The target is the large ribosomal subunit protein bL9, from Bacteria candidate phyla.

Target sequence: MKLILTKDVQELGKEGETIEVKDGYARNWLIPQGFACIYNKTNLKIYEERKKVAERKLTKEKSKAETVKSRIESLSITVPMEAGENNRLFGSVSPGLISEALKREGYKIDHKFIIIDEPVKELGVYTVKICLHPDVYANLKVWVVSKEEI

Starting binder sequence: GAARVARLRRVRFDIDGVTKRAQIQEQPDGKTYYAFARFDQDTVKLPEDELAARSRDFFRDEAVKGRPDADVTVQVSRGPAPDRYDVFATIRVR

Predicted structure:
Amino acid sequence: MKLILTKDVQELGKEGETIEVKDGYARNWLIPQGFACIYNKTNLKIYEERKKVAERKLTKEKSKAETVKSRIESLSITVPMEAGENNRLFGSVSPGLISEALKREGYKIDHKFIIIDEPVKELGVYTVKICLHPDVYANLKVWVVSKEEI
Amino acid sequence: GAARVARLRRVRFDIDGVTKRAQIQEQPDGKTYYAFARFDQDTVKLPEDELAARSRDFFRDEAVKGRPDADVTVQVSRGPAPDRYDVFATIRVR
């Protein structure tokens, strides 16, 4: 029986490959479990249309992320912190603090997508990375500034 | 050894009868500086364009201290907060 794989199956092939297996294996396991469908014109059209829709969705998501990246990379946010005379912070700047600062500026970005390469322990300007998509990262300029009464 | 050199200065910035402490930090390349000052719009009554121009002049003058022949460009922008005037400056010495 000739099948189209709809999922990667170890030792059989990758999604989208055409394979030939015994009829019983196809009818009793592969097809009912959703790992493959019968190779024919109807199923090939259905599979190709699903693939086109999935590819368009992924391209749209990446394009949206690139637009957000452009806006974030033109943005500067402030994180007001208490600091001593030597510019050393009382605490540290966490992804959570940056997430809250972004929220105040109208950007809803979960702290787990904010990457700080080095600990921030002093006043200054830092670049942090924001993962907007697996293939799209934005560089955000973060201004760690003194509160006025410090 | 620290991960970076702490080259941040806090300097007096006087404008329209208001004194604030501006923060200026040299970047590792030795040619780029980031500067910040915060003004309350209720106490600074200058138009935004004039405040930006005076901020550019101030940060240019600060950047060329000890380097009178330096070719300096200063870009100034306002922060997005509607209740205050945050001045962000990027200073490049060529």
């Amino acid at each position: 029986m000739k099948l189209i794989l709809t999922k990667d199956v170890q030792e059989l092939g990758k999604e989208g490959e055409t394979i030939e297996v015994k009829d019983g294996y196809a009818r009793n396991w592969l097809i009912p479990q959703g790992f493959a469908c019968i190779y024919n014109k109807t199923n090939l059209k259905i599979y190709e249309e699903r693939k086109k829709v999935a590819e368009r969705k992924l391209t749209k998501e990446k394009s949206k992320a690139e637009t957000v990246k452009s806006r974030i990379e033109s943005l500067s946010i402030t994180v007001p912190m208490e600091a001593g005379e030597n510019n050393r912070l009382f605490g540290s700047v966490s992804p959570g603090l940056i997430s809250e600062a972004l929220k105040r500026e109208g950007y809803k970005i979960d702290h787990k997508f904010i990457i700080i390469d080095e600990p921030v322990k002093e006043l200054g300007v830092y670049t942090v990375k924001i993962c907007l998509h697996p293939d799209v990262y934005a560089n955000l300029k973060v201004w760690v500034v003194s509160k006025e009464e410090i | 050894g620290a991960a970076r050199v702490a080259r941040l200065r806090r300097v007096r910035f006087d404008i329209d009868g208001v004194t604030k402490r501006a923060q200026i930090q040299e970047q590792p390349d030795g040619k780029t500086y980031y500067a910040f000052a915060r003004f309350d719009q209720d106490t600074v009554k200058l138009p935004e364009d004039e405040l930006a121009a005076r901020s550019r002049d101030f940060f240019r003058d600060e950047a060329v201290k000890g380097r009178p022949d330096a070719d300096v460009t200063v870009q100034v922008s306002r922060g997005p907060a509607p209740d205050r005037y945050d001045v962000f400056a990027t200073i490049r010495v060529r």

All structures here are models, and every effect on binding is a computed estimate that has not been tested experimentally.

Round 1 applies V72I/G79Y to the starting binder, and the pair is predicted to be beneficial. Position 72, in the fourth strand, stays off the target as either valine or isoleucine. Further along that strand, Gly79 has no side chain to offer, whereas Tyr79 hydrogen-bonds to Glu105 in a target helix, and the binder's Pro80 gives up its contact with that glutamate. A tyrosine hydroxyl suits a carboxylate, so this is the likelier source of the gain, although neither substitution is tested alone. The variant becomes the parent sequence, the best design so far, on which the next round builds.

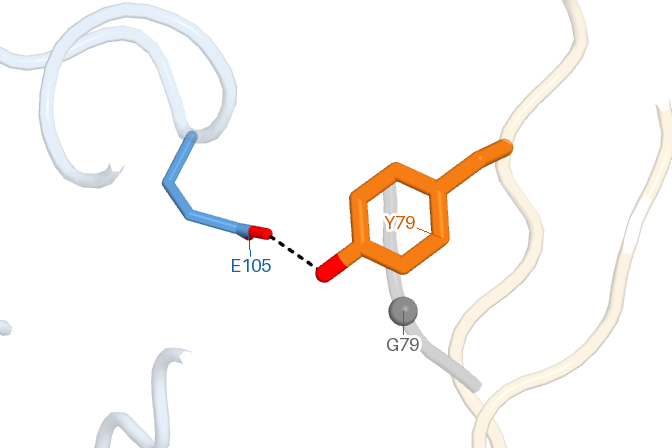
G79Y near target Glu105, with the old binder laid onto the new pose, the old side chain in gray, the new one in orange and target residues in blue. Throughout, dashed lines are the polar contacts of just the one model drawn; the text follows the consensus of the predictions, so the two can differ.

In round 2, A3S/F88Y is disfavored by the calculation. Position 3, in the binder's N-terminal loop, makes no lasting contact before or after. In the fifth strand, Tyr88 rests against the target's Ser76, Thr78 and Trp143 just as Phe88 does. The added hydroxyl finds no target partner, but the contacts do not really explain the loss. The parent sequence stays.

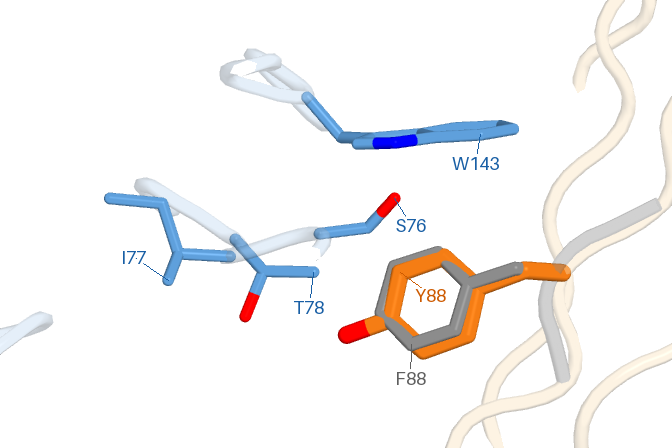
F88Y with target Ser76, Ile77, Thr78 and Trp143.

Round 3 tries L8M/Y34R, and the predicted effect is strongly negative. In the parent sequence, Leu8 of the first strand lies against the target's Leu123, while Tyr34 of the third strand covers the target's Val125, Lys141 and Trp143. The variant cannot be placed reliably on the target. Trading an aromatic ring for a positive charge beside a lysine and two nonpolar side chains is a plausible cause, though Met8 may contribute.

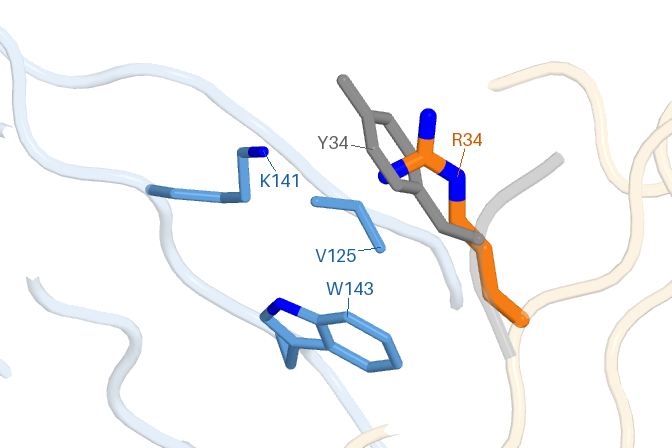
Y34R with target Val125, Lys141 and Trp143.

R4M/D86W, in round 4, is expected to hurt badly. The binder's Arg4 is a loop residue with no persistent contact, and its Asp86, in the fifth strand, only grazes the target's Thr78. After the substitutions, the model finds no convincing binding mode. A bulky indole may not fit where the small aspartate sits, but such sparse contacts leave the cause open.

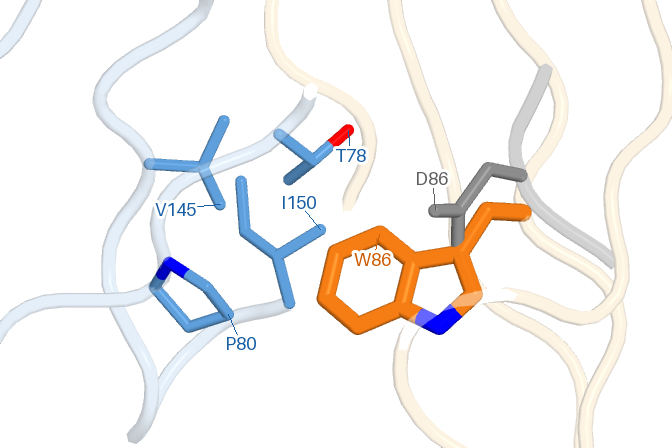
D86W with target Thr78, Pro80, Val145 and Ile150.

For round 5, the substitutions are L8H/Y34A/F36D, and the calculation strongly disfavors them. Along with Leu8 and Tyr34, this replaces the binder's Phe36, a third-strand residue seated against the target's Thr78, Trp143 and Val145. No dependable complex emerges. Removing both rings and presenting a carboxylate to a largely nonpolar surface probably costs much of the hydrophobic contact, though the blame cannot be divided among the substitutions.

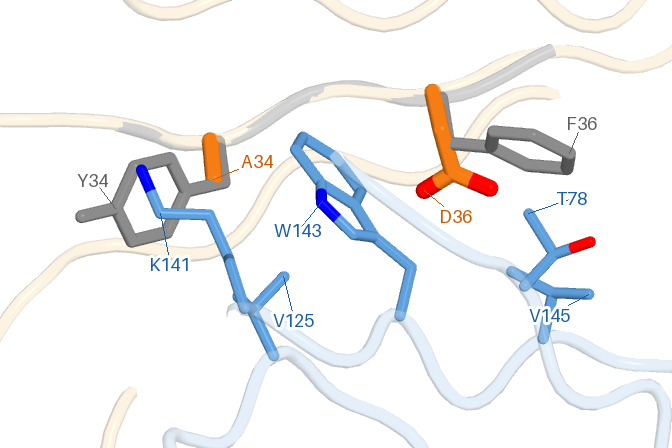
F36D and Y34A, with the variant laid onto the earlier design's pose, near target Thr78, Val125, Lys141, Trp143 and Val145.

Round 6 brings K20Y/R38Y, which is predicted to be deleterious. The binder's Lys20, in the second strand, brushes the target's Glu149, and Tyr20 loses even that. Arg38, in the third strand, hydrogen-bonds to the target's Thr78 and leans on Ile150, whereas Tyr38 only skims Glu149. The long, flexible arginine seems to reach partners that the ring cannot, and losing positive charges near the target's acidic tail may add to the cost.

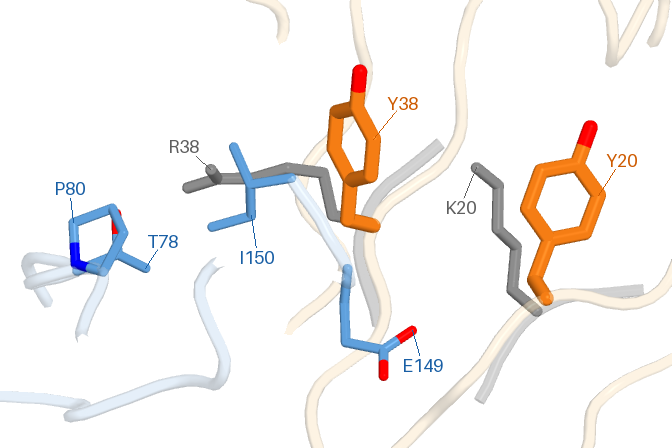
R38Y and K20Y with target Thr78, Pro80, Glu149 and Ile150.

In round 7, Q25M/F88Y is expected to help. In the binder's second strand, Gln25 lies against the target's Gly124 and hydrogen-bonds to the backbone of Val125. Met25 gives up that bond but keeps Gly124 and reaches Trp143, a good partner for a nonpolar side chain. Tyr88 now hydrogen-bonds to the target's Thr78 while contacting Ser76, Ile77 and Trp143.

The binder also shifts. Its Ala2, Ala3 and Gln23 gain contacts with the target's Tyr126, Val125 and Ser146, respectively, while its Leu8 eases away from Leu123 and its Arg10 loses hydrogen bonds to the Gly84 backbone and Asn87. Since F88Y is also part of the disfavored pair in round 2, its value may depend on this new seating. Both substitutions enter the parent sequence.

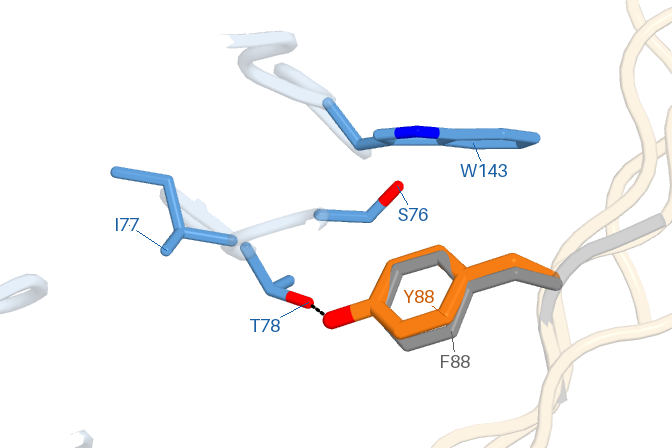
F88Y with target Ser76, Ile77, Thr78 and Trp143.

The pair in round 8, A2S/A81E, is predicted to be neutral. The binder's Ala2 touches the target's Tyr126, while Ser2 makes only a glancing contact with Glu118. Loop position 81 stays clear of the target either way. The contact with Tyr126 appears to be worth little, and the parent sequence is unchanged.

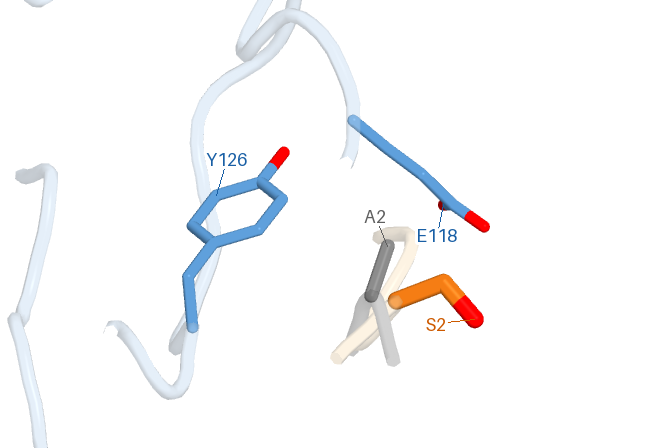
A2S with target Glu118 and Tyr126.

Round 9 changes the first strand with L8V/I15V, and the predicted effect is negative. Val8 actually sits more firmly against the target's Asn87 and Leu123 than Leu8 does, and position 15 remains outside the interface. Elsewhere, the binder's Gln23 gains contact with the target's Val145, but its Ala3 no longer nestles against Val125, and its Gln75 loses hydrogen bonds to Ser76 and the Ser74 backbone. These distant losses may outweigh the closer local fit.

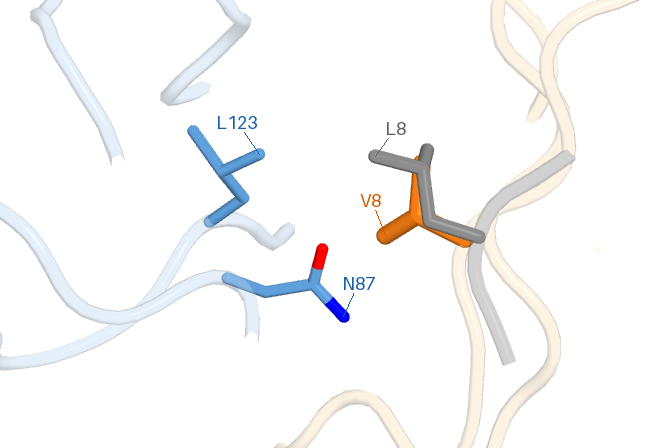
L8V with target Asn87 and Leu123.

With A3S/D42A, round 10 is favored by the calculation. The binder's Ala3 rests against the target's Val125 and shares a backbone hydrogen bond with it, yet Ser3 holds no consistent contact in this model. Loop position 42 is away from the target throughout. The contacts therefore offer no explanation, and because A3S also appears in the disfavored pair of round 2, serine cannot be called a general improvement. Both substitutions are carried forward.

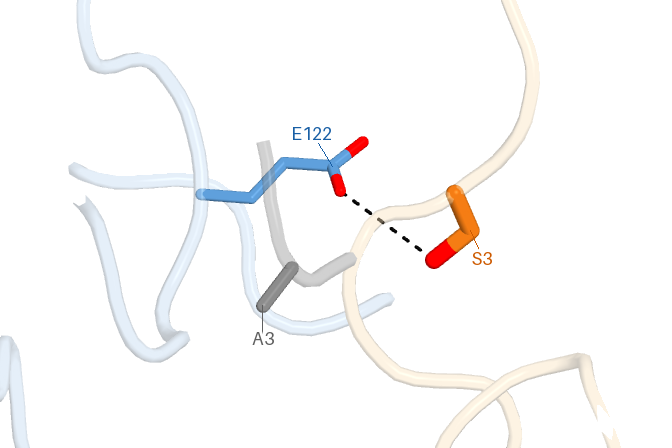
A3S near target Glu122, with the old binder laid onto the new pose.

V5D/Y34F, in round 11, is expected to hurt. The binder's Val5, in the N-terminal loop, contacts the target's Leu123, while Asp5 merely brushes Asn86. Phe34 keeps the tyrosine's contacts with the target's Val125 and Trp143 and adds Gly124. The binder moves, so that its Arg7 and Leu8 form backbone hydrogen bonds with the target's Glu85 and its Tyr88 leaves Ile77. With the ring at 34 still engaged, replacing a nonpolar contact with a charge at 5 is the more likely cause. The parent sequence stands.

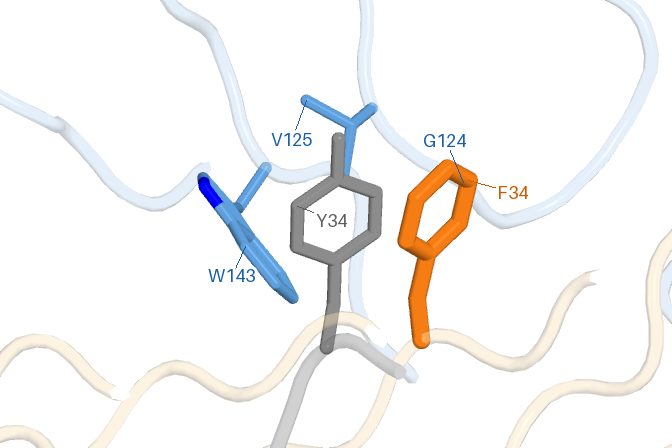
Y34F with target Gly124, Val125 and Trp143.

Round 12 tests Y34V/D86N, which is predicted to be highly deleterious. In the parent sequence, Tyr34 spans the target's Val125 and Trp143, and Asp86 now hydrogen-bonds to the target's Thr78. The variant has no trustworthy placement. Valine is nonpolar but may be too short to replace the ring, which would fit the outcomes with arginine and alanine. However, both variants that alter Asp86 also lose their footing, so that position may matter as well.

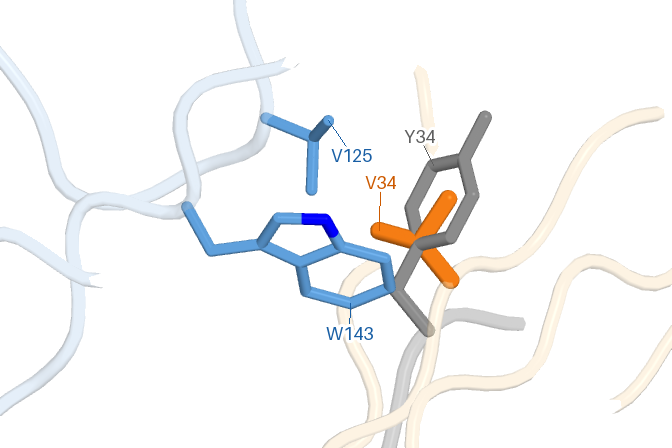
Y34V with target Val125 and Trp143.

In round 13, the calculation disfavors Q23M/S77N. The binder's Gln23, in the second strand, hydrogen-bonds to the backbone of the target's Ser146 and lies along Ser146 and Glu149. Met23 contacts Val145 and Glu149 but cannot supply that bond. In the fourth strand, Ser77 only grazes the target's Ser76 and Glu105, while Asn77 bonds to the Ser76 backbone. The binder's Leu8 regains the target's Leu123, but its Tyr79 loses Arg104. The new contacts seem not to repay the loss of the glutamine's bond and the tyrosine's contact.

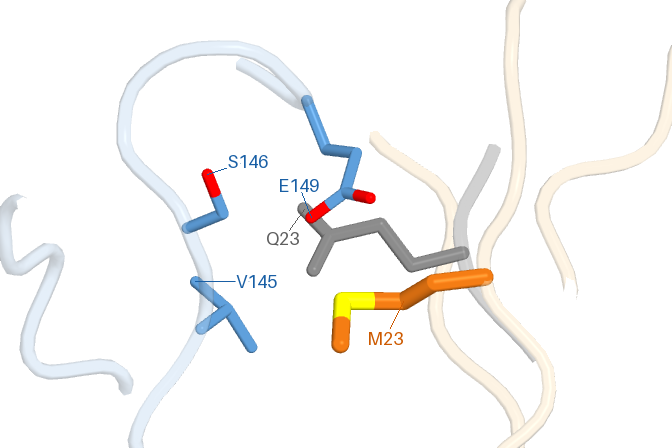
Q23M with target Val145, Ser146 and Glu149.

Round 14 combines F13V/S77A/R84Y, and the predicted effect is positive. Position 13, in the binder's first strand, is off the interface before and after. Ala77 keeps only a faint contact with the target's Glu105, and Tyr84, in the fifth strand, just reaches the target's Arg104, which Arg84 does not. Meanwhile, the binder's Arg21 loses its salt bridge to the target's Glu149. Removing a positive charge near Arg104 could relieve repulsion, but contacts this light give no firm explanation. All three substitutions join the parent sequence.

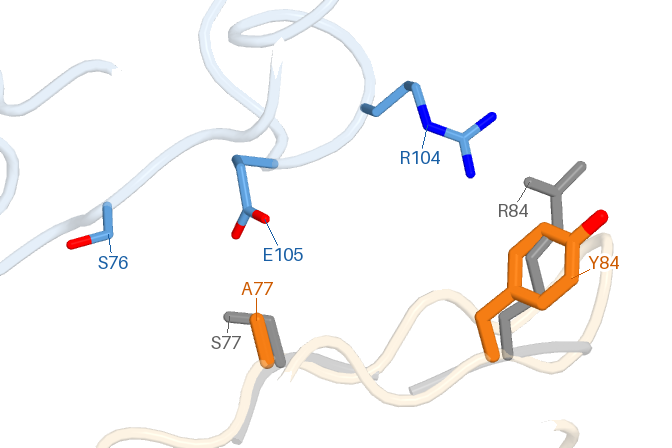
S77A and R84Y with target Ser76, Arg104 and Glu105.

A2S/T73V, in round 15, is expected to make little difference. The binder's Ala2 now only skims the target's Glu118, whereas Ser2 hydrogen-bonds to it and touches Tyr126. Position 73, in the fourth strand, does not engage the target in either form. A hydrogen bond from a probably mobile terminus may be worth little, and the pair is not kept.

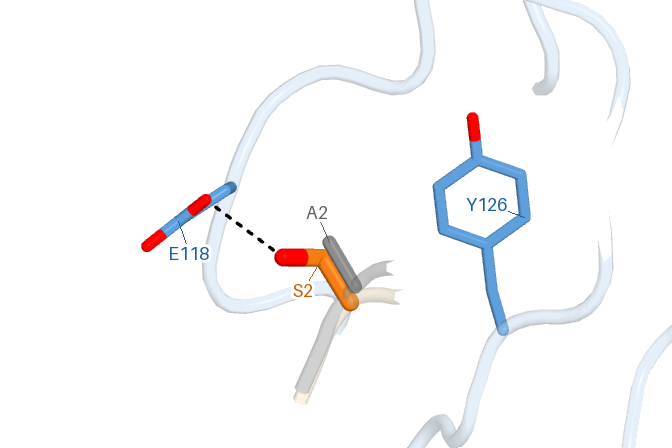
A2S with target Glu118 and Tyr126.

Round 16 pairs A2S with V5I, and A2S/V5I is predicted to be neutral. This time Ser2 has no lasting target contact, which supports the idea of a loosely held terminus. The binder's Val5 lightly touches the target's Asn87, Glu122, Leu123 and Gly124, and the larger Ile5 settles against Leu123 and Gly124. Either branched nonpolar side chain appears acceptable here, and the parent sequence stays.

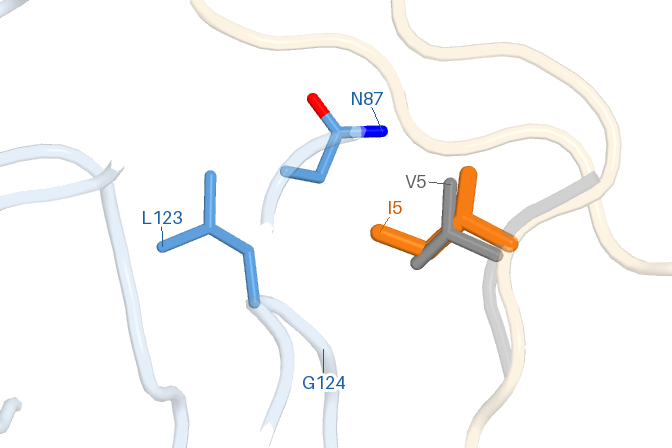
V5I with target Asn87, Leu123 and Gly124.

In round 17, Q23S/F36S is strongly disfavored by the calculation. In the parent sequence, Gln23 runs along the target's Val145, Ser146 and Glu149 and bonds to the Ser146 backbone, while Phe36 nestles among the target's Thr78, Trp143, Val145 and Ile150. With serines in their places, the model cannot settle on a complex. Serine probably lacks both the reach of the glutamine and the nonpolar surface of the ring, although their separate costs are unknown.

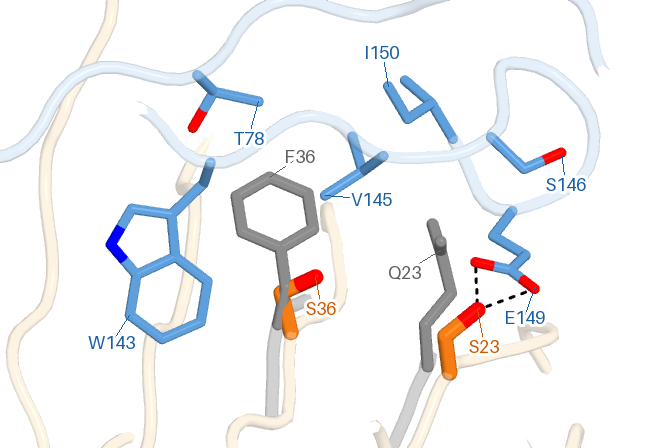
F36S and Q23S with target Thr78, Trp143, Val145, Ser146, Glu149 and Ile150.

Round 18 introduces A35S/Y88Q, and the predicted effect is negligible. Position 35, in the binder's third strand, only brushes the target's Trp143 as either residue. Gln88 loses the tyrosine's contact with the target's Ile77 but stays against Ser76 and Trp143 and hydrogen-bonds to Ser76 and Thr78. The binder's Arg10 trades its salt bridge with the target's Glu149 for a hydrogen bond to Ser146, its Arg21 takes over that salt bridge, and its Asp86 loses the bond to Thr78. An amide can apparently stand in for tyrosine beside these hydroxyl-bearing residues, but the pair is not adopted.

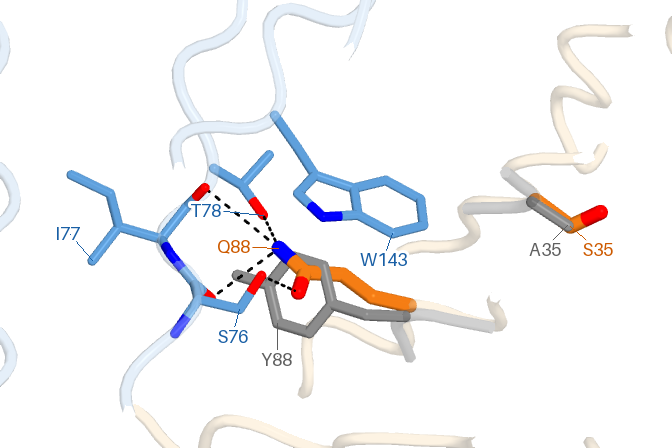
Y88Q and A35S with target Ser76, Ile77, Thr78 and Trp143.

The best design overall is the one from round 14, carrying A3S/F13V/Q25M/D42A/V72I/S77A/G79Y/R84Y/F88Y. The calculation strongly favors it over the starting binder and models its interface with confidence.

Final binder sequence: GASRVARLRRVRVDIDGVTKRAQIMEQPDGKTYYAFARFDQATVKLPEDELAARSRDFFRDEAVKGRPDADITVQVARYPAPDYYDVYATIRVR

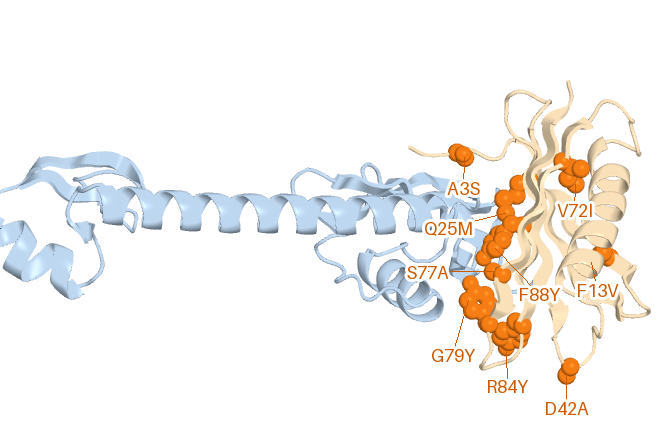
The whole final complex, with the target in pale blue, the binder in pale orange and the side chains that differ from the start as orange spheres.

For this target, the predictions favor a binder sheet that covers the nonpolar patch around Val125, Trp143 and Val145. Binder positions 34 and 36 appear to need aromatic rings, with methionine at 25 beside them against the target's Gly124 and Val145. Every variant that puts a small or charged residue at 34 or 36 loses its modeled binding mode, though always alongside other substitutions.

Around that patch, the models favor side chains that can hydrogen-bond. The binder's Gln23 reaches the backbone of the target's Ser146, its Gln75 bonds to Ser76 and the Ser74 backbone, its Asp86 to Thr78, and its Tyr79 to Glu105. Position 88 takes tyrosine or glutamine to engage the target's Ser76 and Thr78. The binder's Arg10 and Arg21 meet the target's Glu149, and its Arg38 lies against Ile150. In the final model, the binder's Gly1 and Ser3 also bond to the target backbone at Thr127 and Val125, although contacts from this terminus vary from model to model.

The calculations argue against losing either central ring, replacing Gln23 or Arg38, placing a bulky residue at 86, or putting a negative charge at 5. They also give little reward for an extra contact at the edge, especially when established contacts elsewhere are lost with it.